The target is a bacterial HEPN domain-containing protein: MIKPDNLLSTAKEFSLDENEVILRESIKLSYYYVYHTVYLLLNEKNINCNDQKMGSHEQLIGRVKSINDKEGRKLGDILRRLRNRRVNACYSLDKNNFTKQLASQHILECEKYIERFSNLIK

The starting minibinder is: QNINLTPEQKAEIFGGAAAVVKLLRKQGKMSDKELKELVIMAGGHDVNLSDDDIWEFVQEEVKKLQ

Folding the sequences together gives this model.
Amino acid sequence: MIKPDNLLSTAKEFSLDENEVILRESIKLSYYYVYHTVYLLLNEKNINCNDQKMGSHEQLIGRVKSINDKEGRKLGDILRRLRNRRVNACYSLDKNNFTKQLASQHILECEKYIERFSNLIK
Amino acid sequence: QNINLTPEQKAEIFGGAAAVVKLLRKQGKMSDKELKELVIMAGGHDVNLSDDDIWEFVQEEVKKLQ
Repeated sequence: MIKPDNLLSTAKEFSLDENEVILRESIKLSYYYVYHTVYLLLNEKNINCNDQKMGSHEQLIGRVKSINDKEGRKLGDILRRLRNRRVNACYSLDKNNFTKQLASQHILECEKYIERFSNLIK
Repeated sequence: QNINLTPEQKAEIFGGAAAVVKLLRKQGKMSDKELKELVIMAGGHDVNLSDDDIWEFVQEEVKKLQ
């Protein structure tokens, strides 16, 4: 019975590790915490984007941007940036980019993101 | 996204999850059921595979870390 908050708590633990692979996983877990939390909140509010030509991440970004507000557009752009960081954690060969500092900063950004998103959809 | 994964792609996609599973098993704080749920939530929906197939591939990668 794993919930999005368990992804975040695991990411925080992993952000303290010296192992670059584990630090990459911290970044991935933090993003998926955002992904699933946003997904559930959008579904609760019946905010849908049914462009089936897009992948699941692009659909989620589109759903956030469809909220008719400047804040919705900004949060959609930020979500794309967080997703791109996850993509880099998956595939980037630049091993020096995955530090404790980056993982910790990413976690803070993910936490702030959820706070802002939650306020947007109240 | 339809994914036909090469062995190299499997290692890239599941190798990180395998490291996670190895670390968390050593800690003893999560059951294998919970570890499977975590792995699925942390990217499983991005792969056109069943949860059981994903878990099987992750376990295969875990063995390589021994």

Every structure and every effect on binding described here is predicted by computation, not measured.

What does G15→K, in the binder's first helix, do to the starting design?

Prediction: The mutant is expected to be a stronger binder. Neither residue makes lasting contact with the target, though binder Q9 now meets target Y91 and binder D46 loses a hydrogen bond to target S56. The contacts do not clearly explain the gain; lysine may simply stabilize the helix better than glycine. This mutant becomes the incumbent, the best design so far and the base for further mutations.

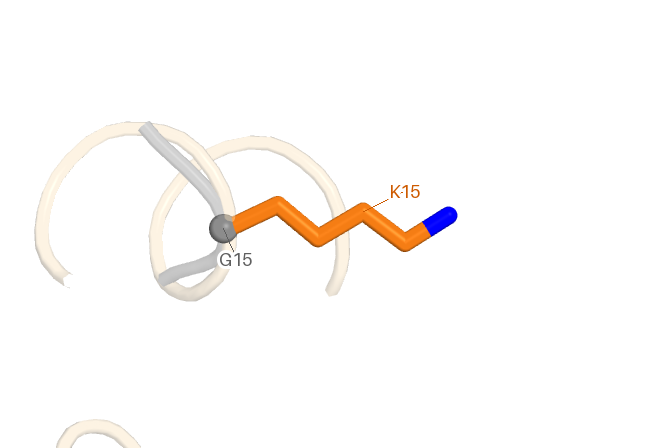
G15→K, with no target residue close enough to draw; close-ups show old side chains in gray, new ones in orange and target residues in blue. Throughout, dashed lines are the polar contacts of just the one model drawn; a bond that most other predictions lack is treated as absent in the text.

How does the incumbent respond to L24→F/G43→L?

Prediction: Expect a much weaker binder. In the incumbent, first-helix L24 rests against target T10 and F14, and loop residue G43 grazes target Y32. The mutant cannot be placed reliably on the target. Either larger side chain might crowd the interface.

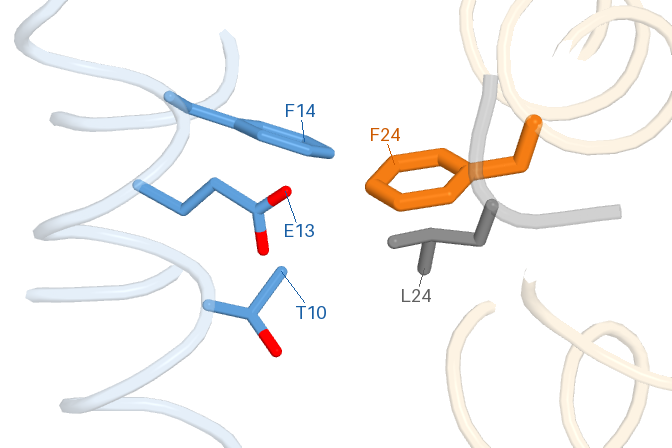
L24→F with target T10, E13 and F14.

What about G43→L alone?

Prediction: This too is expected to be a much weaker binder. The leucine finds no lasting partner, while binder M41 loses its packing against target P4, and binder D46 against target H57. The loop may need glycine's small size or backbone freedom to position its neighbors.

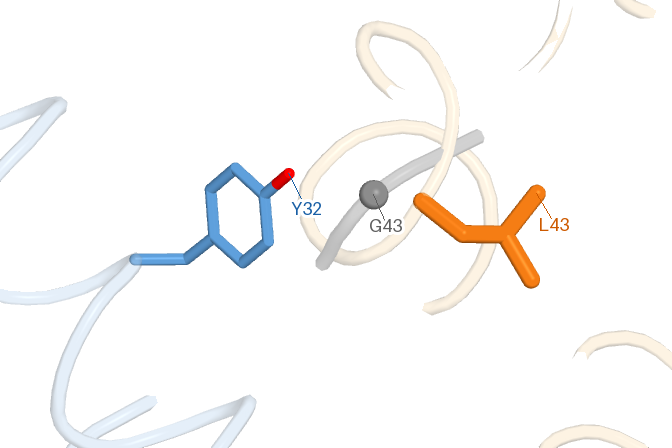
G43→L with target Y32.

What follows from E12→L/E34→V/A42→L, spread over the first two helices?

Prediction: A much weaker binder is expected. Binder L12 adds target R24 to its contact with L93, V34 stays against target I2, and L42 engages target K28 and L29. But the binder shifts: its L23 leaves target I22, its L24 leaves target F14, and its E37 loses a hydrogen bond to the target I2 backbone. The new contacts apparently fail to repay those losses.

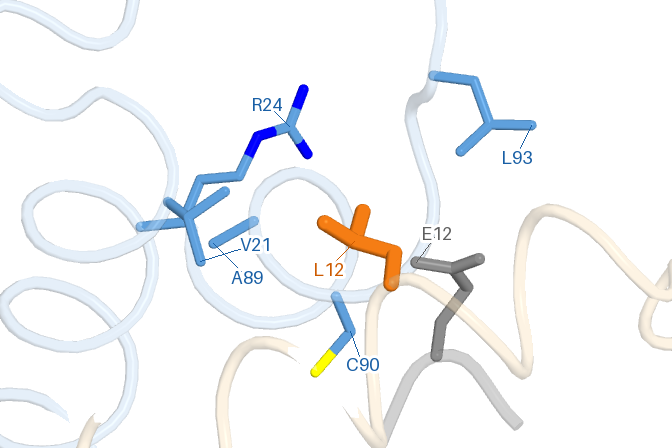
E12→L with target V21, R24, A89, C90 and L93.

Where does A19→Y/M41→Y lead?

Prediction: It is expected to give a far weaker binder, with no dependable model of the complex. Binder A19 only brushes target V21 and I22, but M41, in the second helix, nestles among target I2, K3, P4, L7 and H36. A rigid ring may fit there less well than flexible methionine, though A19→Y could also be responsible.

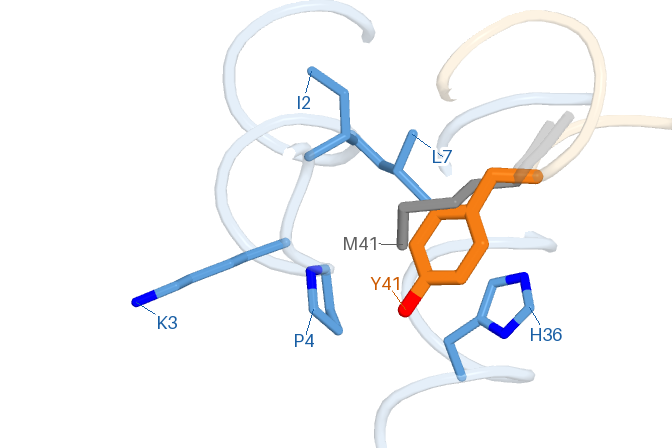
M41→Y with target I2, K3, P4, L7 and H36.

How does I13→M/A42→V compare with the incumbent?

Prediction: The mutant is expected to be a weaker binder. Binder V42 sits more fully against target L29 and Y32 than alanine does, but M13 only skims target Y91, where isoleucine packs well. Binder D46 also loses its packing against target H57. Either loss might outweigh the added contact.

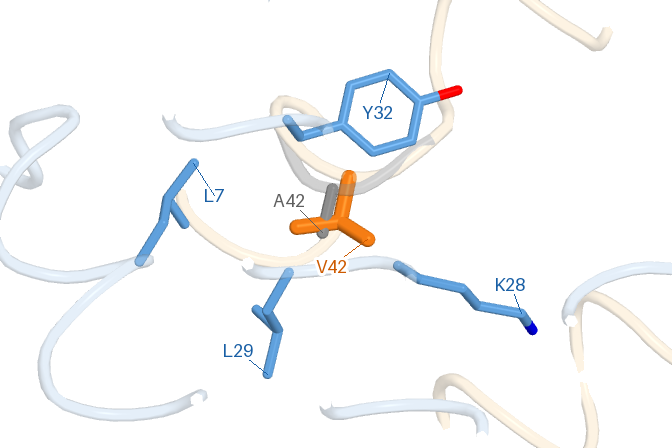
A42→V with target L7, K28, L29 and Y32.

What happens with A42→K/G43→I, where the second helix runs into a loop?

Prediction: The expected result is a much weaker binder. The original small residues lie close to target Y32, with A42 also near target L29; their replacements yield no trustworthy placement. This fits the earlier hint that binder position 43 tolerates bulk poorly, although the lysine may contribute.

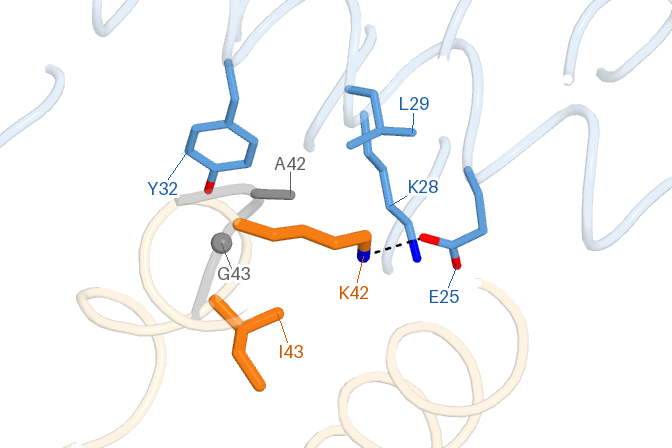
A42→K/G43→I with target E25, K28, L29 and Y32.

What is the effect of L24→E/L38→K/M41→A?

Prediction: This is expected to be a far weaker binder, and its position on the target is uncertain. Binder L24 normally covers target T10 and F14, L38 meets target L7, and M41 fits between the target's N-terminal residues and H36. Charging both leucines and trimming the methionine probably removes much of the hydrophobic contact.

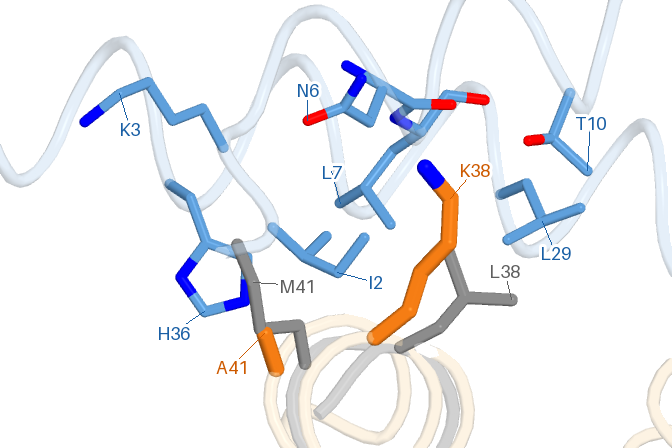
M41→A and L38→K, overlaid on the incumbent's pose, with target I2, K3, N6, L7, T10, L29 and H36.

How does A19→K/M30→A/A42→M fare?

Prediction: Again, expect a much weaker binder with no well-defined complex. Binder A19 lies near target V21 and I22, A42 near target L29 and Y32, and loop residue M30 against target I2. Crowding at either alanine site or loss of the M30 contact could be the cause.

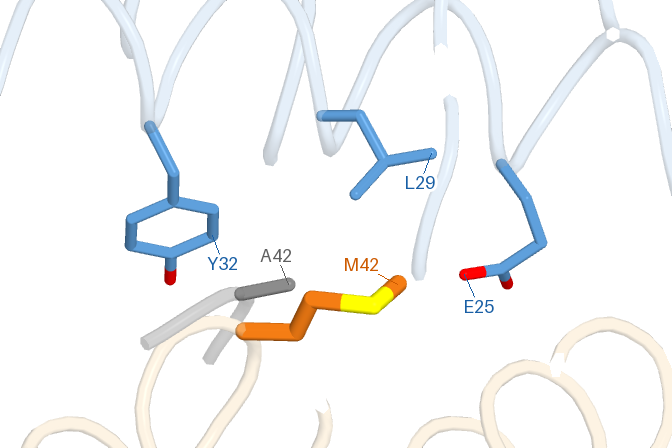
A42→M, overlaid on the incumbent's pose, with target E25, L29 and Y32.

What comes of E8→K/I54→V/F57→H, in the binder's first and third helices?

Prediction: A stronger binder is expected, and all three mutations pass into the new incumbent. None of these positions holds a contact with the target before or after, although binder L38 now reaches target I2. The benefit may come indirectly through the binder's fold or charge, and no single mutation can be credited.

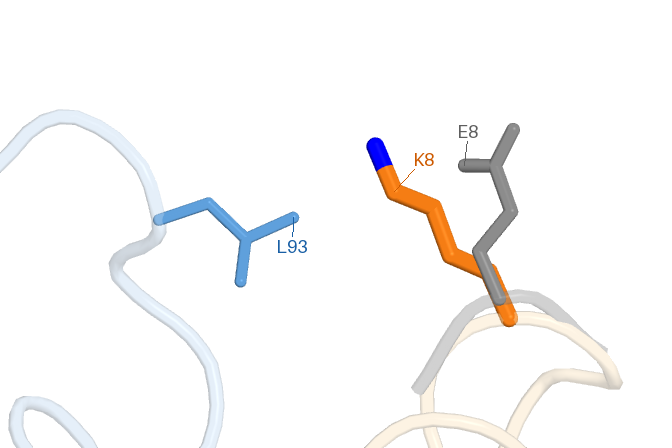
E8→K with target L93.

What does L23→K/D46→E do?

Prediction: The pair is expected to make a stronger binder, which takes over as incumbent. Binder K23 keeps leucine's contacts with target F14 and I22 and adds a salt bridge to target D17. In the loop, E46 preserves aspartate's hydrogen bonds to target Y32 and H57, adds packing against Y32 and forms a salt bridge with target R86. Both longer side chains seem to reach an opposite charge without giving up existing contacts, but their shares of the gain are unknown.

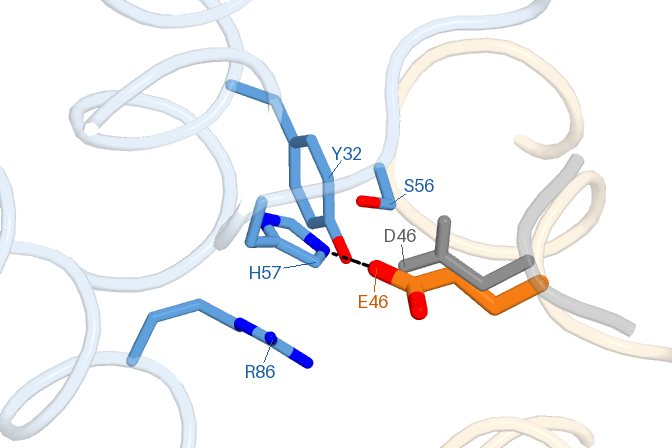
D46→E with target Y32, S56, H57 and R86.

How does L5→Q/A42→I affect the design?

Prediction: It is expected to become a far weaker binder, with no reliable placement. Binder L5, in the opening loop, only grazes target Y91, and A42 lies just within reach of target L7, L29 and Y32. Enlarging position 42 repeatedly accompanies a setback, suggesting limited room, though it is never tested alone.

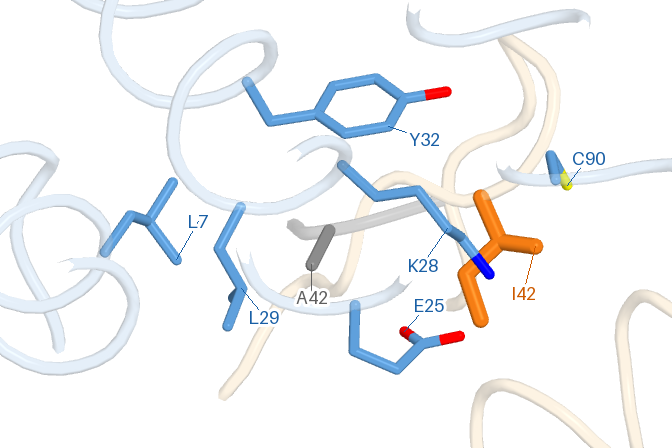
A42→I, overlaid on the incumbent's pose, with target L7, E25, K28, L29, Y32 and C90.

What does the first helix make of K15→G/G16→P?

Prediction: Expect a weaker binder. Position 15 stays clear of the target, while P16, like glycine, only brushes target E25 and K28, now along with V21. Binder L38 trades target I2 for T10, Q9 leaves target Y91, and E46 loses its salt bridge to target R86. Glycine and proline both tend to destabilize helices, which could explain these distant changes.

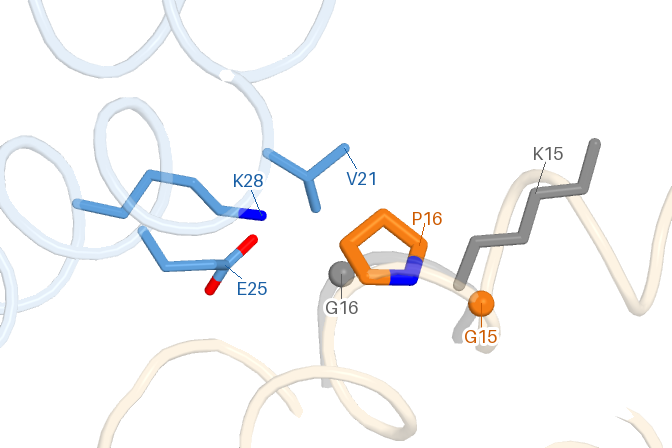
K15→G/G16→P with target V21, E25 and K28.

What results from I13→V/E46→A?

Prediction: This mutant is expected to be a weaker binder than the incumbent. The shorter V13 hardly reaches target Y91, and A46 gives up glutamate's interactions with target Y32, H57 and R86. Both losses plausibly contribute.

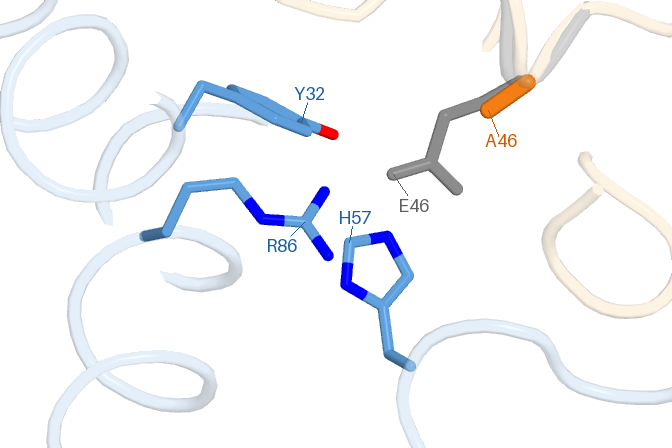
E46→A with target Y32, H57 and R86.

How does G16→H/K23→V/E46→G turn out?

Prediction: A far weaker binder is expected. Binder H16 gains contact with target V21 and E25, and V23 still rests against target F14 and I22. However, the salt bridge to target D17 disappears, G46 retains none of glutamate's interactions, and binder H45 slips off target Y32. The added packing seems a poor exchange for these polar links.

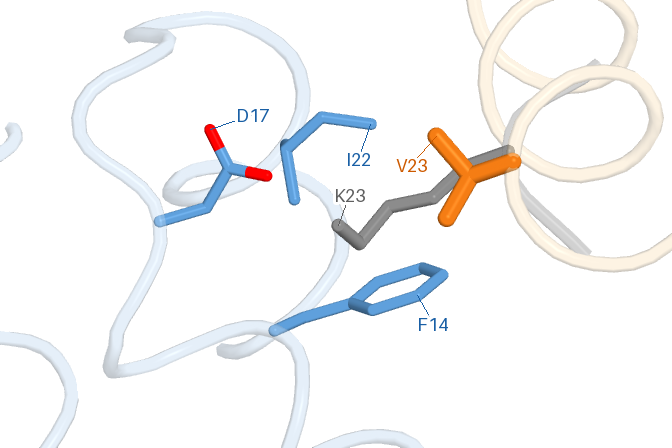
K23→V with target F14, D17 and I22.

What does E46→L do by itself?

Prediction: It is expected to produce a weaker binder. Leucine still lies against target H57, but it cannot form the side-chain hydrogen bonds to target Y32 and H57 or the salt bridge to target R86. Since nothing else is mutated, this is the clearest evidence that the site favors a carboxylate over hydrophobic bulk.

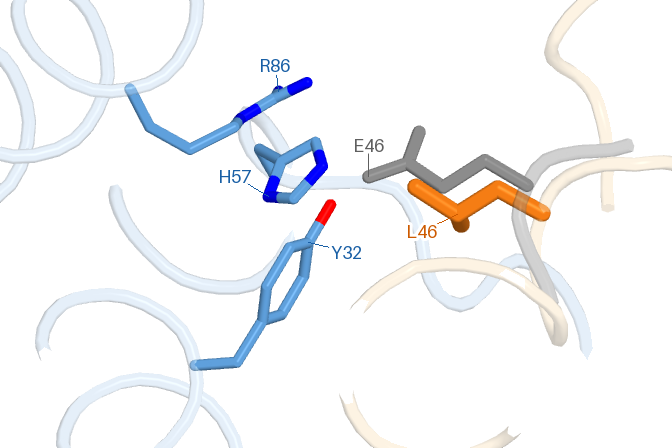
E46→L with target Y32, H57 and R86.

What is the outcome of L24→W/E34→S/L38→Y?

Prediction: The mutant is expected to be a much weaker binder, and no credible complex emerges. In the incumbent, L24 meets target T10 and F14, E34 meets target I2, and L38 meets target I2 and L7. Large rings may overfill the leucine sites, while serine may fall short of I2.

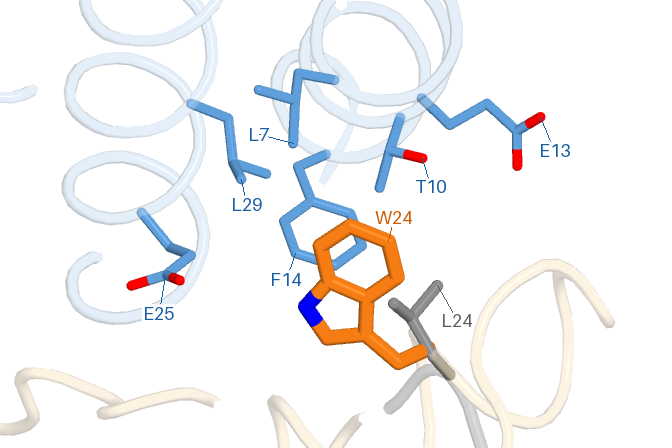
L24→W with target L7, T10, E13, F14, E25 and L29.

Where does Q9→N/E12→M/E37→D leave the design?

Prediction: It is expected to be a far weaker binder whose placement is unresolved. Binder Q9 and E12 normally lie against target Y91, and E37 rests against target I2 while hydrogen-bonding to its backbone. Asparagine and aspartate keep the original chemistry but shorten the reach, which may matter, as may the loss of charge at position 12.

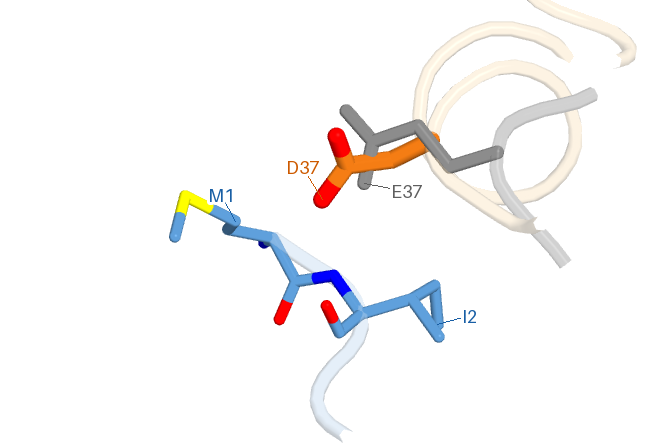
E37→D, overlaid on the incumbent's pose, with target M1 and I2.

What does Q27→K, in the first helix, change?

Prediction: The mutant is expected to be about as strong a binder as the incumbent, which stays in place. Glutamine's hydrogen bond to target E13 gives way to packing and a salt bridge with the same residue. Exchanging one polar link for another apparently brings little net benefit.

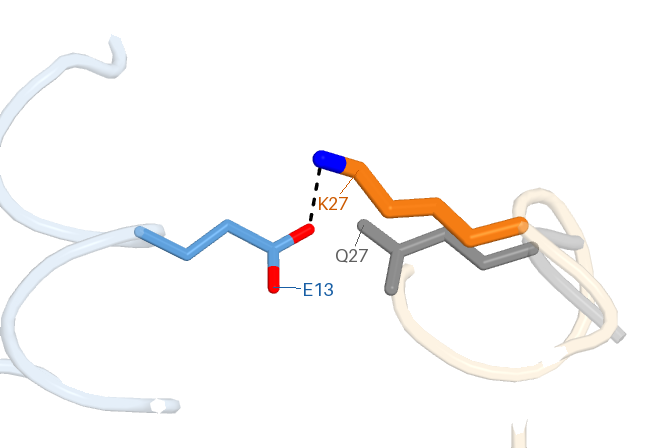
Q27→K with target E13.

The best design overall carries E8→K/G15→K/L23→K/D46→E/I54→V/F57→H. It is expected to be a much stronger binder than the starting design, and its interface is modelled with confidence.

Its sequence is: QNINLTPKQKAEIFKGAAAVVKKLRKQGKMSDKELKELVIMAGGHEVNLSDDDVWEHVQEEVKKLQ

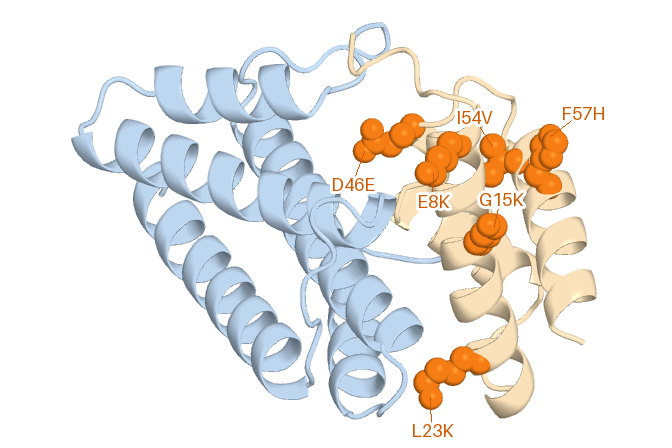
The final complex, with the target in pale blue, the binder in pale orange and side chains that differ from the start as orange spheres.

For this target, the predictions favor medium-sized hydrophobic side chains at the center of the interface. Binder V20 and L24 cover target F14, L38 meets target I2 and L7, and M41 fits among target I2, K3, P4, L7 and H36. Binder Q9, E12 and I13 lie against target Y91, and H45 against target Y32.

Around these, the predictions favor polar side chains with enough reach: lysine at binder position 23 for target D17, glutamate at 37 for the target I2 backbone, and glutamate at 46 for target Y32, H57 and R86. Either glutamine or lysine at 27 suits target E13. Positions away from the interface can matter too, as lysine in place of glycine at 15 shows.

The predictions argue most directly against replacing binder G43 or E46 with leucine. From combined mutations, and so with less certainty, they also discourage enlarging A42, putting aromatic or charged residues at 24 and 38, replacing I13 or M41, and placing proline in the first helix.